# Tuning a helical minibinder against a CBS domain protein

The target is a CBS domain-containing protein, or one domain of it: MSRYQYVRDIMAKPVLTTTPDTALNVALGTMLQKRIHRLPVVDSSNPNKVVGIVTERNLRLAADSPFLEESAQEVLEHLAKHKVGEIMRSSVTTVTEDASIVEAAKMMRVSNVGGVPVLDKQGQLVGIITRTDMIDHLIRVLEPLDEGQRE

The starting design is a 71-residue minibinder: MSSSSSSSSFDEIFKLILEFLRQYDDFKDPDSLRKAFREFLKKRGVSDEKFKIAMRMFSTVLAIVAARKRR

Folding the sequences together gives this model.
Amino acid sequence: MSRYQYVRDIMAKPVLTTTPDTALNVALGTMLQKRIHRLPVVDSSNPNKVVGIVTERNLRLAADSPFLEESAQEVLEHLAKHKVGEIMRSSVTTVTEDASIVEAAKMMRVSNVGGVPVLDKQGQLVGIITRTDMIDHLIRVLEPLDEGQRE
Amino acid sequence: MSSSSSSSSFDEIFKLILEFLRQYDDFKDPDSLRKAFREFLKKRGVSDEKFKIAMRMFSTVLAIVAARKRR
Repeated sequence: MSRYQYVRDIMAKPVLTTTPDTALNVALGTMLQKRIHRLPVVDSSNPNKVVGIVTERNLRLAADSPFLEESAQEVLEHLAKHKVGEIMRSSVTTVTEDASIVEAAKMMRVSNVGGVPVLDKQGQLVGIITRTDMIDHLIRVLEPLDEGQRE
Repeated sequence: MSSSSSSSSFDEIFKLILEFLRQYDDFKDPDSLRKAFREFLKKRGVSDEKFKIAMRMFSTVLAIVAARKRR
């Protein structure tokens, strides 16, 4: 019986989150500190309810506004002034923890996303599954084949 | 020690970067700016954790600025 059939078998947990009222500089700081590229956005009053997702790319694009033209200082001031809720993607692709890994991979491909929040049966946030998790899984599956060659 | 939360800690880091930028020469190359910022942080005696986050944040901001100038 393979223990690597479902999203819950390979997903990242605990999942770090942010809220719509969080300043962009704080969200960026969290991403840089934890070396992650995206954060599920949860309701300020209900930390288990996903209301969006924000990525490092979203933050960089928001700081690349035509209004902010010249300086690192203006970039920093913009990131401190604006909130996650202003730039997050509110239409969030998610999967359930009992979905197959294949279903999650297809969802990421069709939706062109690098990671999706994972929900339980009650719709509560329990993890995140990413391209990195998929690559790690692929390595795990293929590693026995590489044992037949020096490695 | 600064204010009471991790949110406050990131605000402190952003303030340090802003303070440094008010003092620097414009149009230096990114490597020279990062070296100068590193010395600025060392003089301030920030914790190792704050140092690492601040350097990554500074580098990210410089990369955003550099991407604009290429256009």

The site is a largely helical surface of the target. The binder's first helix lies against Asn25, Val26, Gly29, Thr30 and Gln33, and extends past Leu76 to Ala72 and Gln73. Its third helix runs from the target's Gln33, Leu32 and Leu28 toward Ala63, Asp64 and Val75.

All structures and outcomes here are computed, and none has been measured. Each variant is compared with the reference, the best design so far, which is initially the starting design. Mutations always refer to the binder.

## 1. F10H + F14V

F10H + F14V gives a predicted gain in binding. In the first helix, His10 keeps the phenylalanine's contacts with the target's Val26, Gly29 and Gln33, and hydrogen-bonds to the Thr30 backbone. The smaller Val14 still touches target Asn25 and Leu76 but gives up Leu79. Histidine plausibly suits its spot by combining a flat ring with polar atoms, although neither mutation is isolated. This variant becomes the reference.

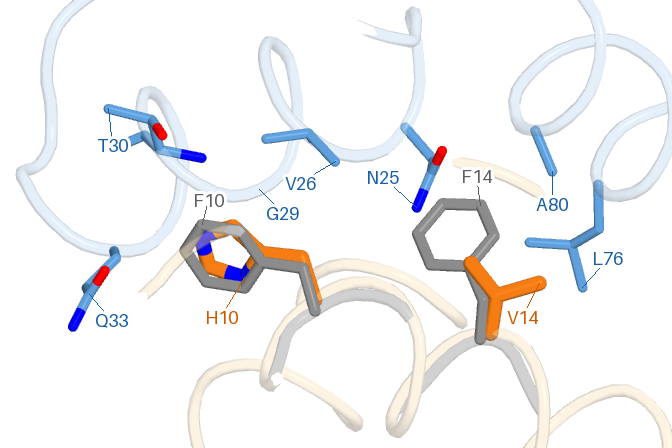
F10H + F14V near target Asn25, Val26, Thr30 and Leu76, with old side chains gray, new ones orange and target residues blue. Here and below, any dashes link polar atoms that lie close in one sampled model; some don't hold up in repeat predictions, and the text doesn't count them.

## 2. D11A

D11A is predicted to be deleterious. Asp11, in the first helix, hydrogen-bonds to the target's Asn25, which a methyl group cannot do. The variant has no reliable modelled placement, so the missing bond is a likely cause rather than a demonstrated one.

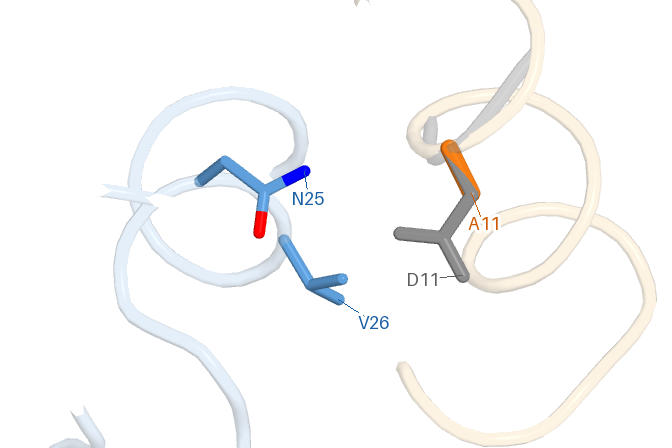
D11A beside target Asn25 and Val26.

## 3. L21I + R68Q

With L21I + R68Q, computed binding goes down. In the reference, Leu21 rests against target Ala72 and Gln73, while Arg68, in the third helix, touches target Asp64 and hydrogen-bonds to the Leu68 backbone. The new binding mode is uncertain. Either isoleucine's altered branching or the loss of positive charge near Asp64 could be responsible.

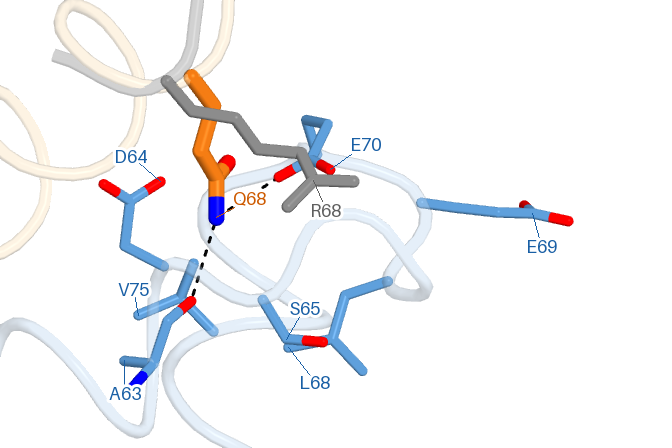
R68Q among target Asp64, Ser65, Leu68 and Glu70.

## 4. L18E + R56D

L18E + R56D produces a large predicted loss, with no dependable docking arrangement. Leu18 had lain against target Gln73, Leu76 and Glu77, so glutamate would bring charge to a greasy contact beside another acid. Aspartate at 56 might complement the target's Arg35, but is probably too short to preserve Arg56's hydrogen bond to the Leu32 backbone. Their separate costs are unknown.

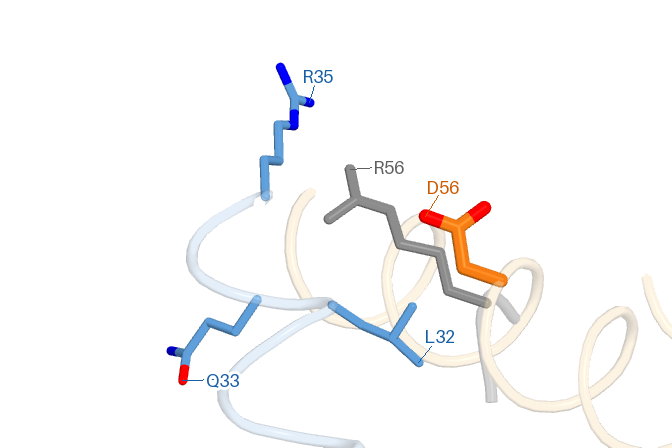
R56D near target Leu32, Gln33 and Arg35.

## 5. R68K

Computed binding goes up with R68K. Like arginine, lysine touches target Asp64 and Leu68, but it also reaches Glu70, and its backbone hydrogen bond goes to Ser65 instead of Leu68. A slimmer side chain that retains positive charge appears to fit this acidic loop better. Lys68 is carried forward.

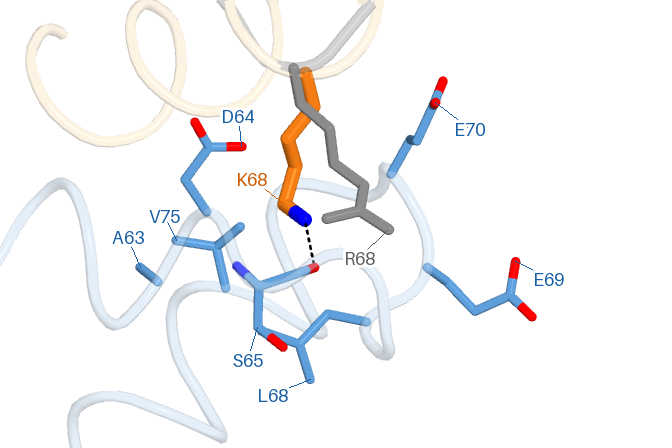
R68K alongside target Asp64, Ser65, Leu68 and Glu70.

## 6. V14Y

V14Y is predicted to be neutral. Tyrosine keeps contact with target Leu76 and exchanges Asn25 for Ala80. Elsewhere, binder Arg22 gains a salt bridge to Glu77, while binder Ser7, Asp11 and Leu18 lose their links to Val26, Asn25 and Leu76, respectively. These changes seem to cancel, and Val14 stays.

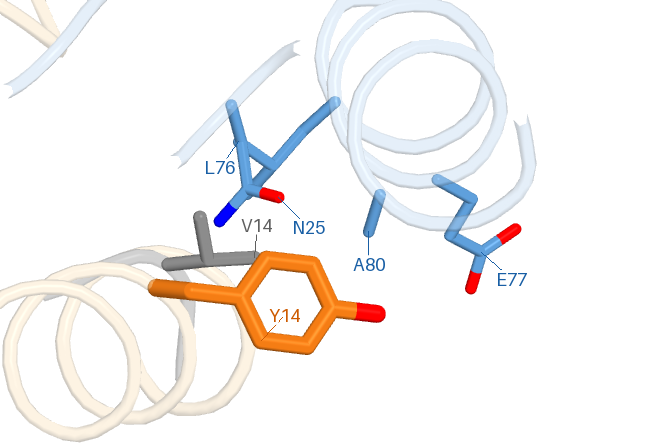
V14Y near target Asn25, Leu76, Glu77 and Ala80.

## 7. D11Y + E49Q

The result of D11Y + E49Q is a predicted loss. Tyr11 leans on target Val26 instead of hydrogen-bonding to Asn25. In the third helix, Gln49 only grazes target Gln33, to which Glu49 was hydrogen-bonded. The new nonpolar contact apparently fails to repay the lost polar ones, though the cost cannot be divided between the mutations.

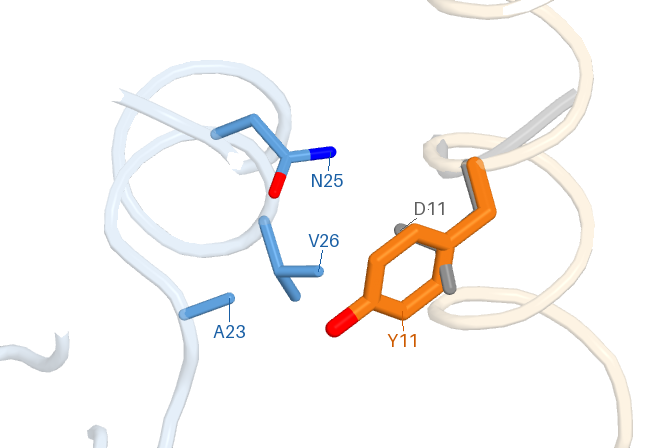
D11Y beside target Ala23, Asn25 and Val26.

## 8. M57R + R71A

Computed binding falls sharply with M57R + R71A, and the complex is no longer modelled with confidence. Met57 had nestled against target Leu28 and Leu32, a poor environment for arginine's charge. At the binder's C-terminus, alanine cannot reproduce Arg71's salt bridge to target Asp64. Either change could be costly.

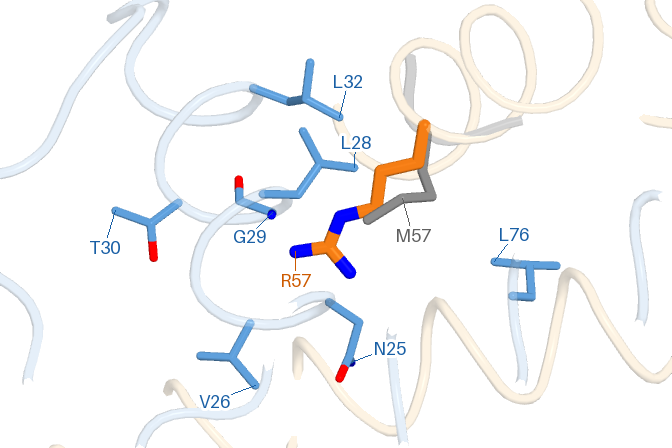
M57R near target Leu28, Gly29 and Leu32, with the variant laid onto the earlier design's pose.

## 9. L18I + L21F

L18I + L21F brings a large predicted loss. In the reference, these first-helix leucines together cover target Ala72, Gln73 and Leu76. The variant's placement is unresolved, so no new contacts can be trusted. Both replacements remain hydrophobic, suggesting that shape matters here as well as greasiness.

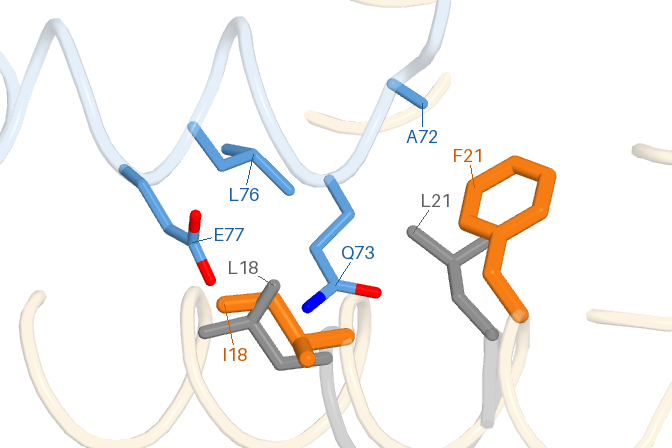
L18I + L21F facing target Ala72, Gln73, Leu76 and Glu77.

## 10. M57Y + K68H

M57Y + K68H is predicted to be strongly deleterious, and yields no convincing bound structure. Tyrosine may be too bulky and rigid for methionine's place against target Leu28 and Leu32. Histidine, shorter and mostly uncharged, may serve the Asp64 and Glu70 loop less well than lysine. The pair does not reveal which matters more.

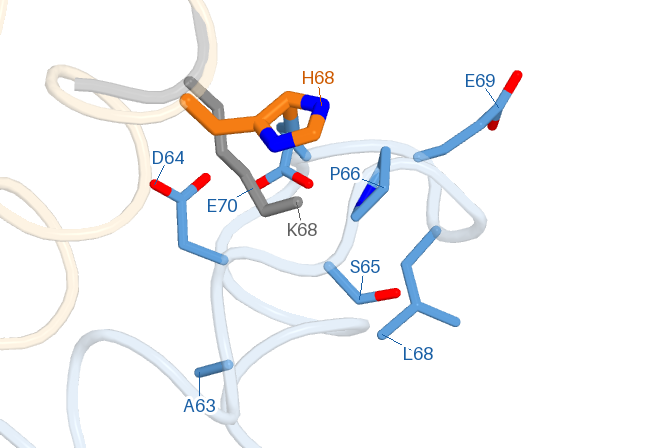
K68H near target Asp64, Ser65, Leu68 and Glu70.

## 11. I53V

I53V yields a predicted gain. In the third helix, valine touches target Gln33 just as isoleucine does, with one carbon fewer. Binder Arg71 meanwhile loses its hydrogen bond to the Asp64 backbone. The contacts do not explain the improvement, but Val53 joins the reference.

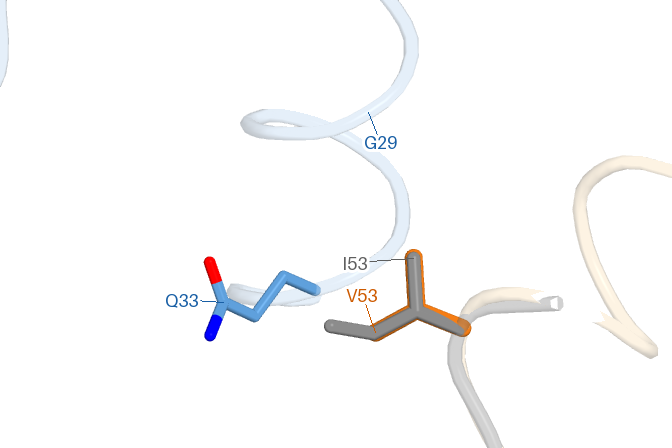
I53V next to target Gly29 and Gln33.

## 12. S2I

Computed binding is essentially unchanged by S2I. Ser2, in the binder's N-terminal tail, has no persistent target contact, and isoleucine merely brushes target Thr17. So glancing a contact probably buries little surface. The reference keeps serine.

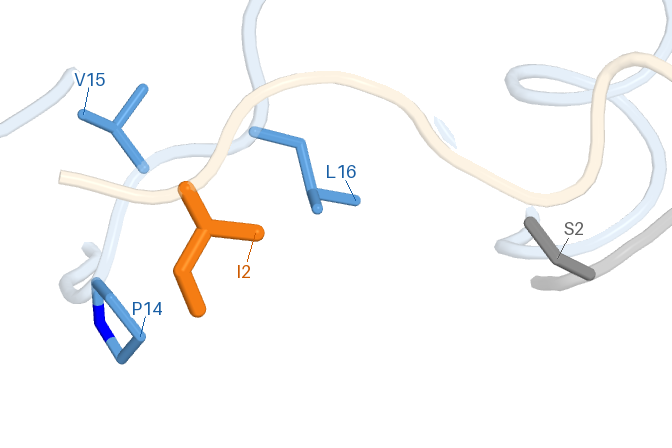
S2I near target Pro14, Val15 and Leu16, with the old binder laid onto the new pose.

## 13. L21F

On its own, L21F lowers computed binding. Phenylalanine retains leucine's contact with target Ala72 but loses Gln73, and an added contact between binder Lys68 and target Leu68 does not compensate. The ring appears to fit less well. The drop is smaller than in variant 9, hinting that L18I contributed there, although the references differ.

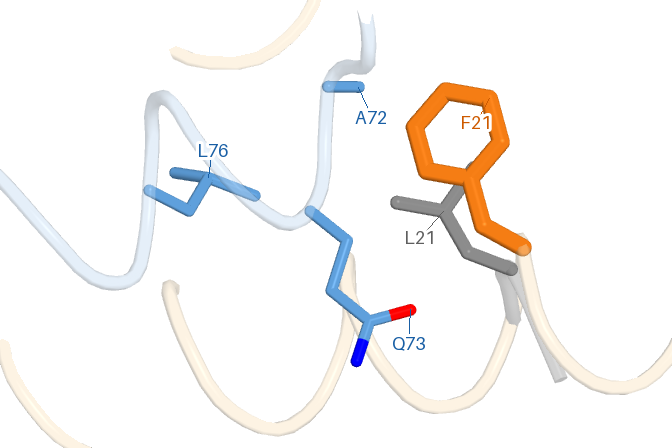
L21F against target Ala72, Gln73 and Leu76.

## 14. D11N + K69R

D11N + K69R is predicted to be beneficial. Asn11 preserves the hydrogen bond to target Asn25 without aspartate's charge. At the end of the third helix, Arg69 keeps lysine's contact with target Glu70 and adds a hydrogen bond to its backbone, while binder Lys68 picks up contact with target Leu68. Either mutation may account for the gain, and both are retained.

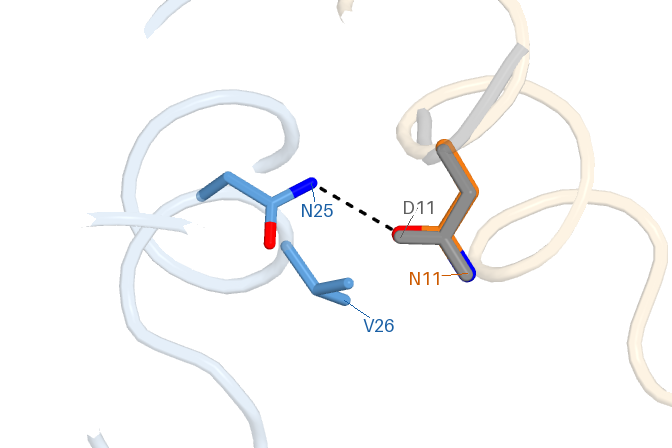
D11N beside target Asn25 and Val26.

## 15. V65Q

V65Q leads to a predicted loss. Like valine, glutamine touches target Ser71 and Ala72, and it adds a hydrogen bond to the Glu70 backbone. Binder Met57 also reaches Leu76, but binder Arg69 no longer rests against Glu70. The longer polar side chain may disturb its neighbour, or cost more to dehydrate than its new bond returns.

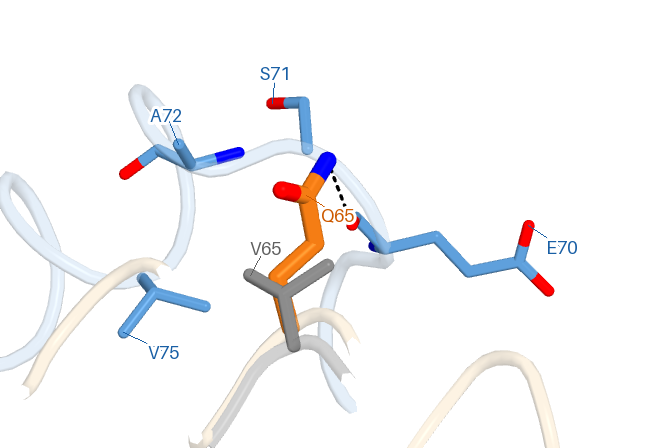
V65Q near target Glu70, Ser71, Ala72 and Val75.

## 16. S2I + S9M

With S2I + S9M, computed binding goes up. Neither serine holds a lasting contact, whereas Ile2 now settles against target Thr18 and Thr30, and Met9, in the first helix, against Gln33. Binder His10 also gains a hydrogen bond to Gln33. Since S2I was neutral on an earlier reference, Met9 may supply the gain or help seat the tail, but it is never tested alone. Both mutations enter the reference.

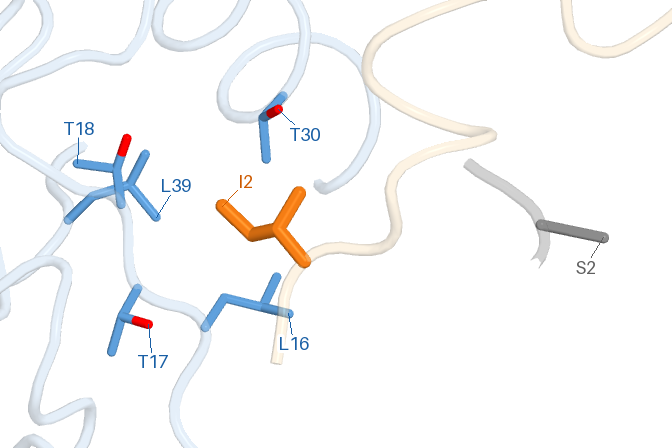
S2I near target Thr17, Thr18 and Thr30, with the old binder laid onto the new pose.

## 17. L21A + T60N

L21A + T60N causes a large predicted loss. Alanine gives up Leu21's contacts with target Ala72 and Gln73. In the third helix, Thr60 only skims target Leu28, Leu32 and Arg60, while Asn60 touches Arg60 and hydrogen-bonds to Glu56. The lost leucine contacts are a plausible cause, but asparagine near the target's leucines may also be unfavorable.

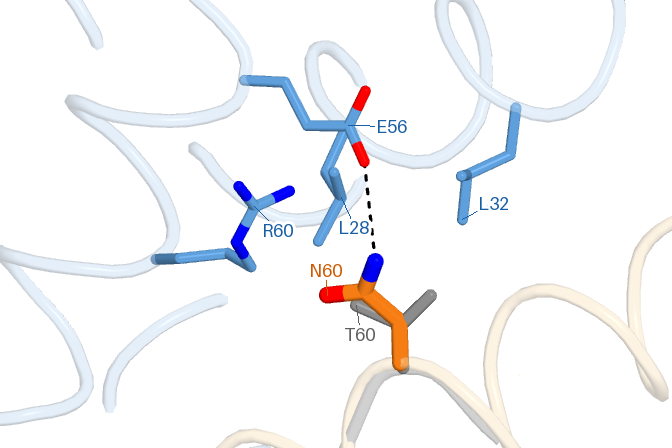
T60N among target Leu28, Leu32, Glu56 and Arg60.

## The final design

The best design overall is variant 16: MISSSSSSMHNEIVKLILEFLRQYDDFKDPDSLRKAFREFLKKRGVSDEKFKVAMRMFSTVLAIVAAKRRR

It carries S2I + S9M + F10H + D11N + F14V + I53V + R68K + K69R. Its predicted binding is far better than that of the starting design, and its interface is modelled with confidence.

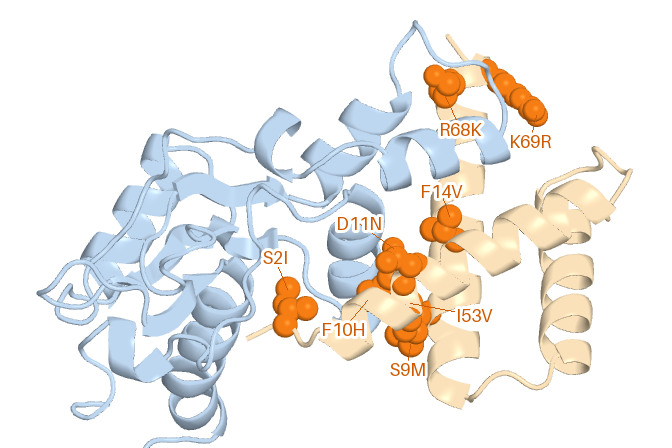
The final complex, with the target pale blue, the binder pale orange and side chains that differ from the start as orange spheres.

## What the target wants

The predictions favor a hydrophobic core of well-matched shapes. Binder Ile17, Leu18, Leu21, Val61, Ile64 and Val65 cover the target surface around Ala63, Ala72, Gln73, Val75 and Leu76, while Met57 meets Leu28 and Leu32. Leucine is preferred at 21, where every variant with a replacement fares worse. Position 14 tolerates valine or tyrosine, and 53 favors valine over isoleucine.

Around this core, the favored design places hydrogen-bonding groups: His10 toward target Thr30 and Gln33, Asn11 toward Asn25, Glu49 toward Gln33, and Arg56 toward the Leu32 backbone. Basic Lys68, Arg69 and Arg71 face the target's acidic Asp64 and Glu70. Together, Ile2 and Met9 extend nonpolar coverage at the other end.

The predictions argue against phenylalanine at 21, glutamine at 65 and removing the hydrogen bond at 11. With less certainty, because the mutations come in pairs, they also discourage charge at 18 or 57, an aromatic ring at 57, an acid at 56 and loss of positive charge at 68 or 71.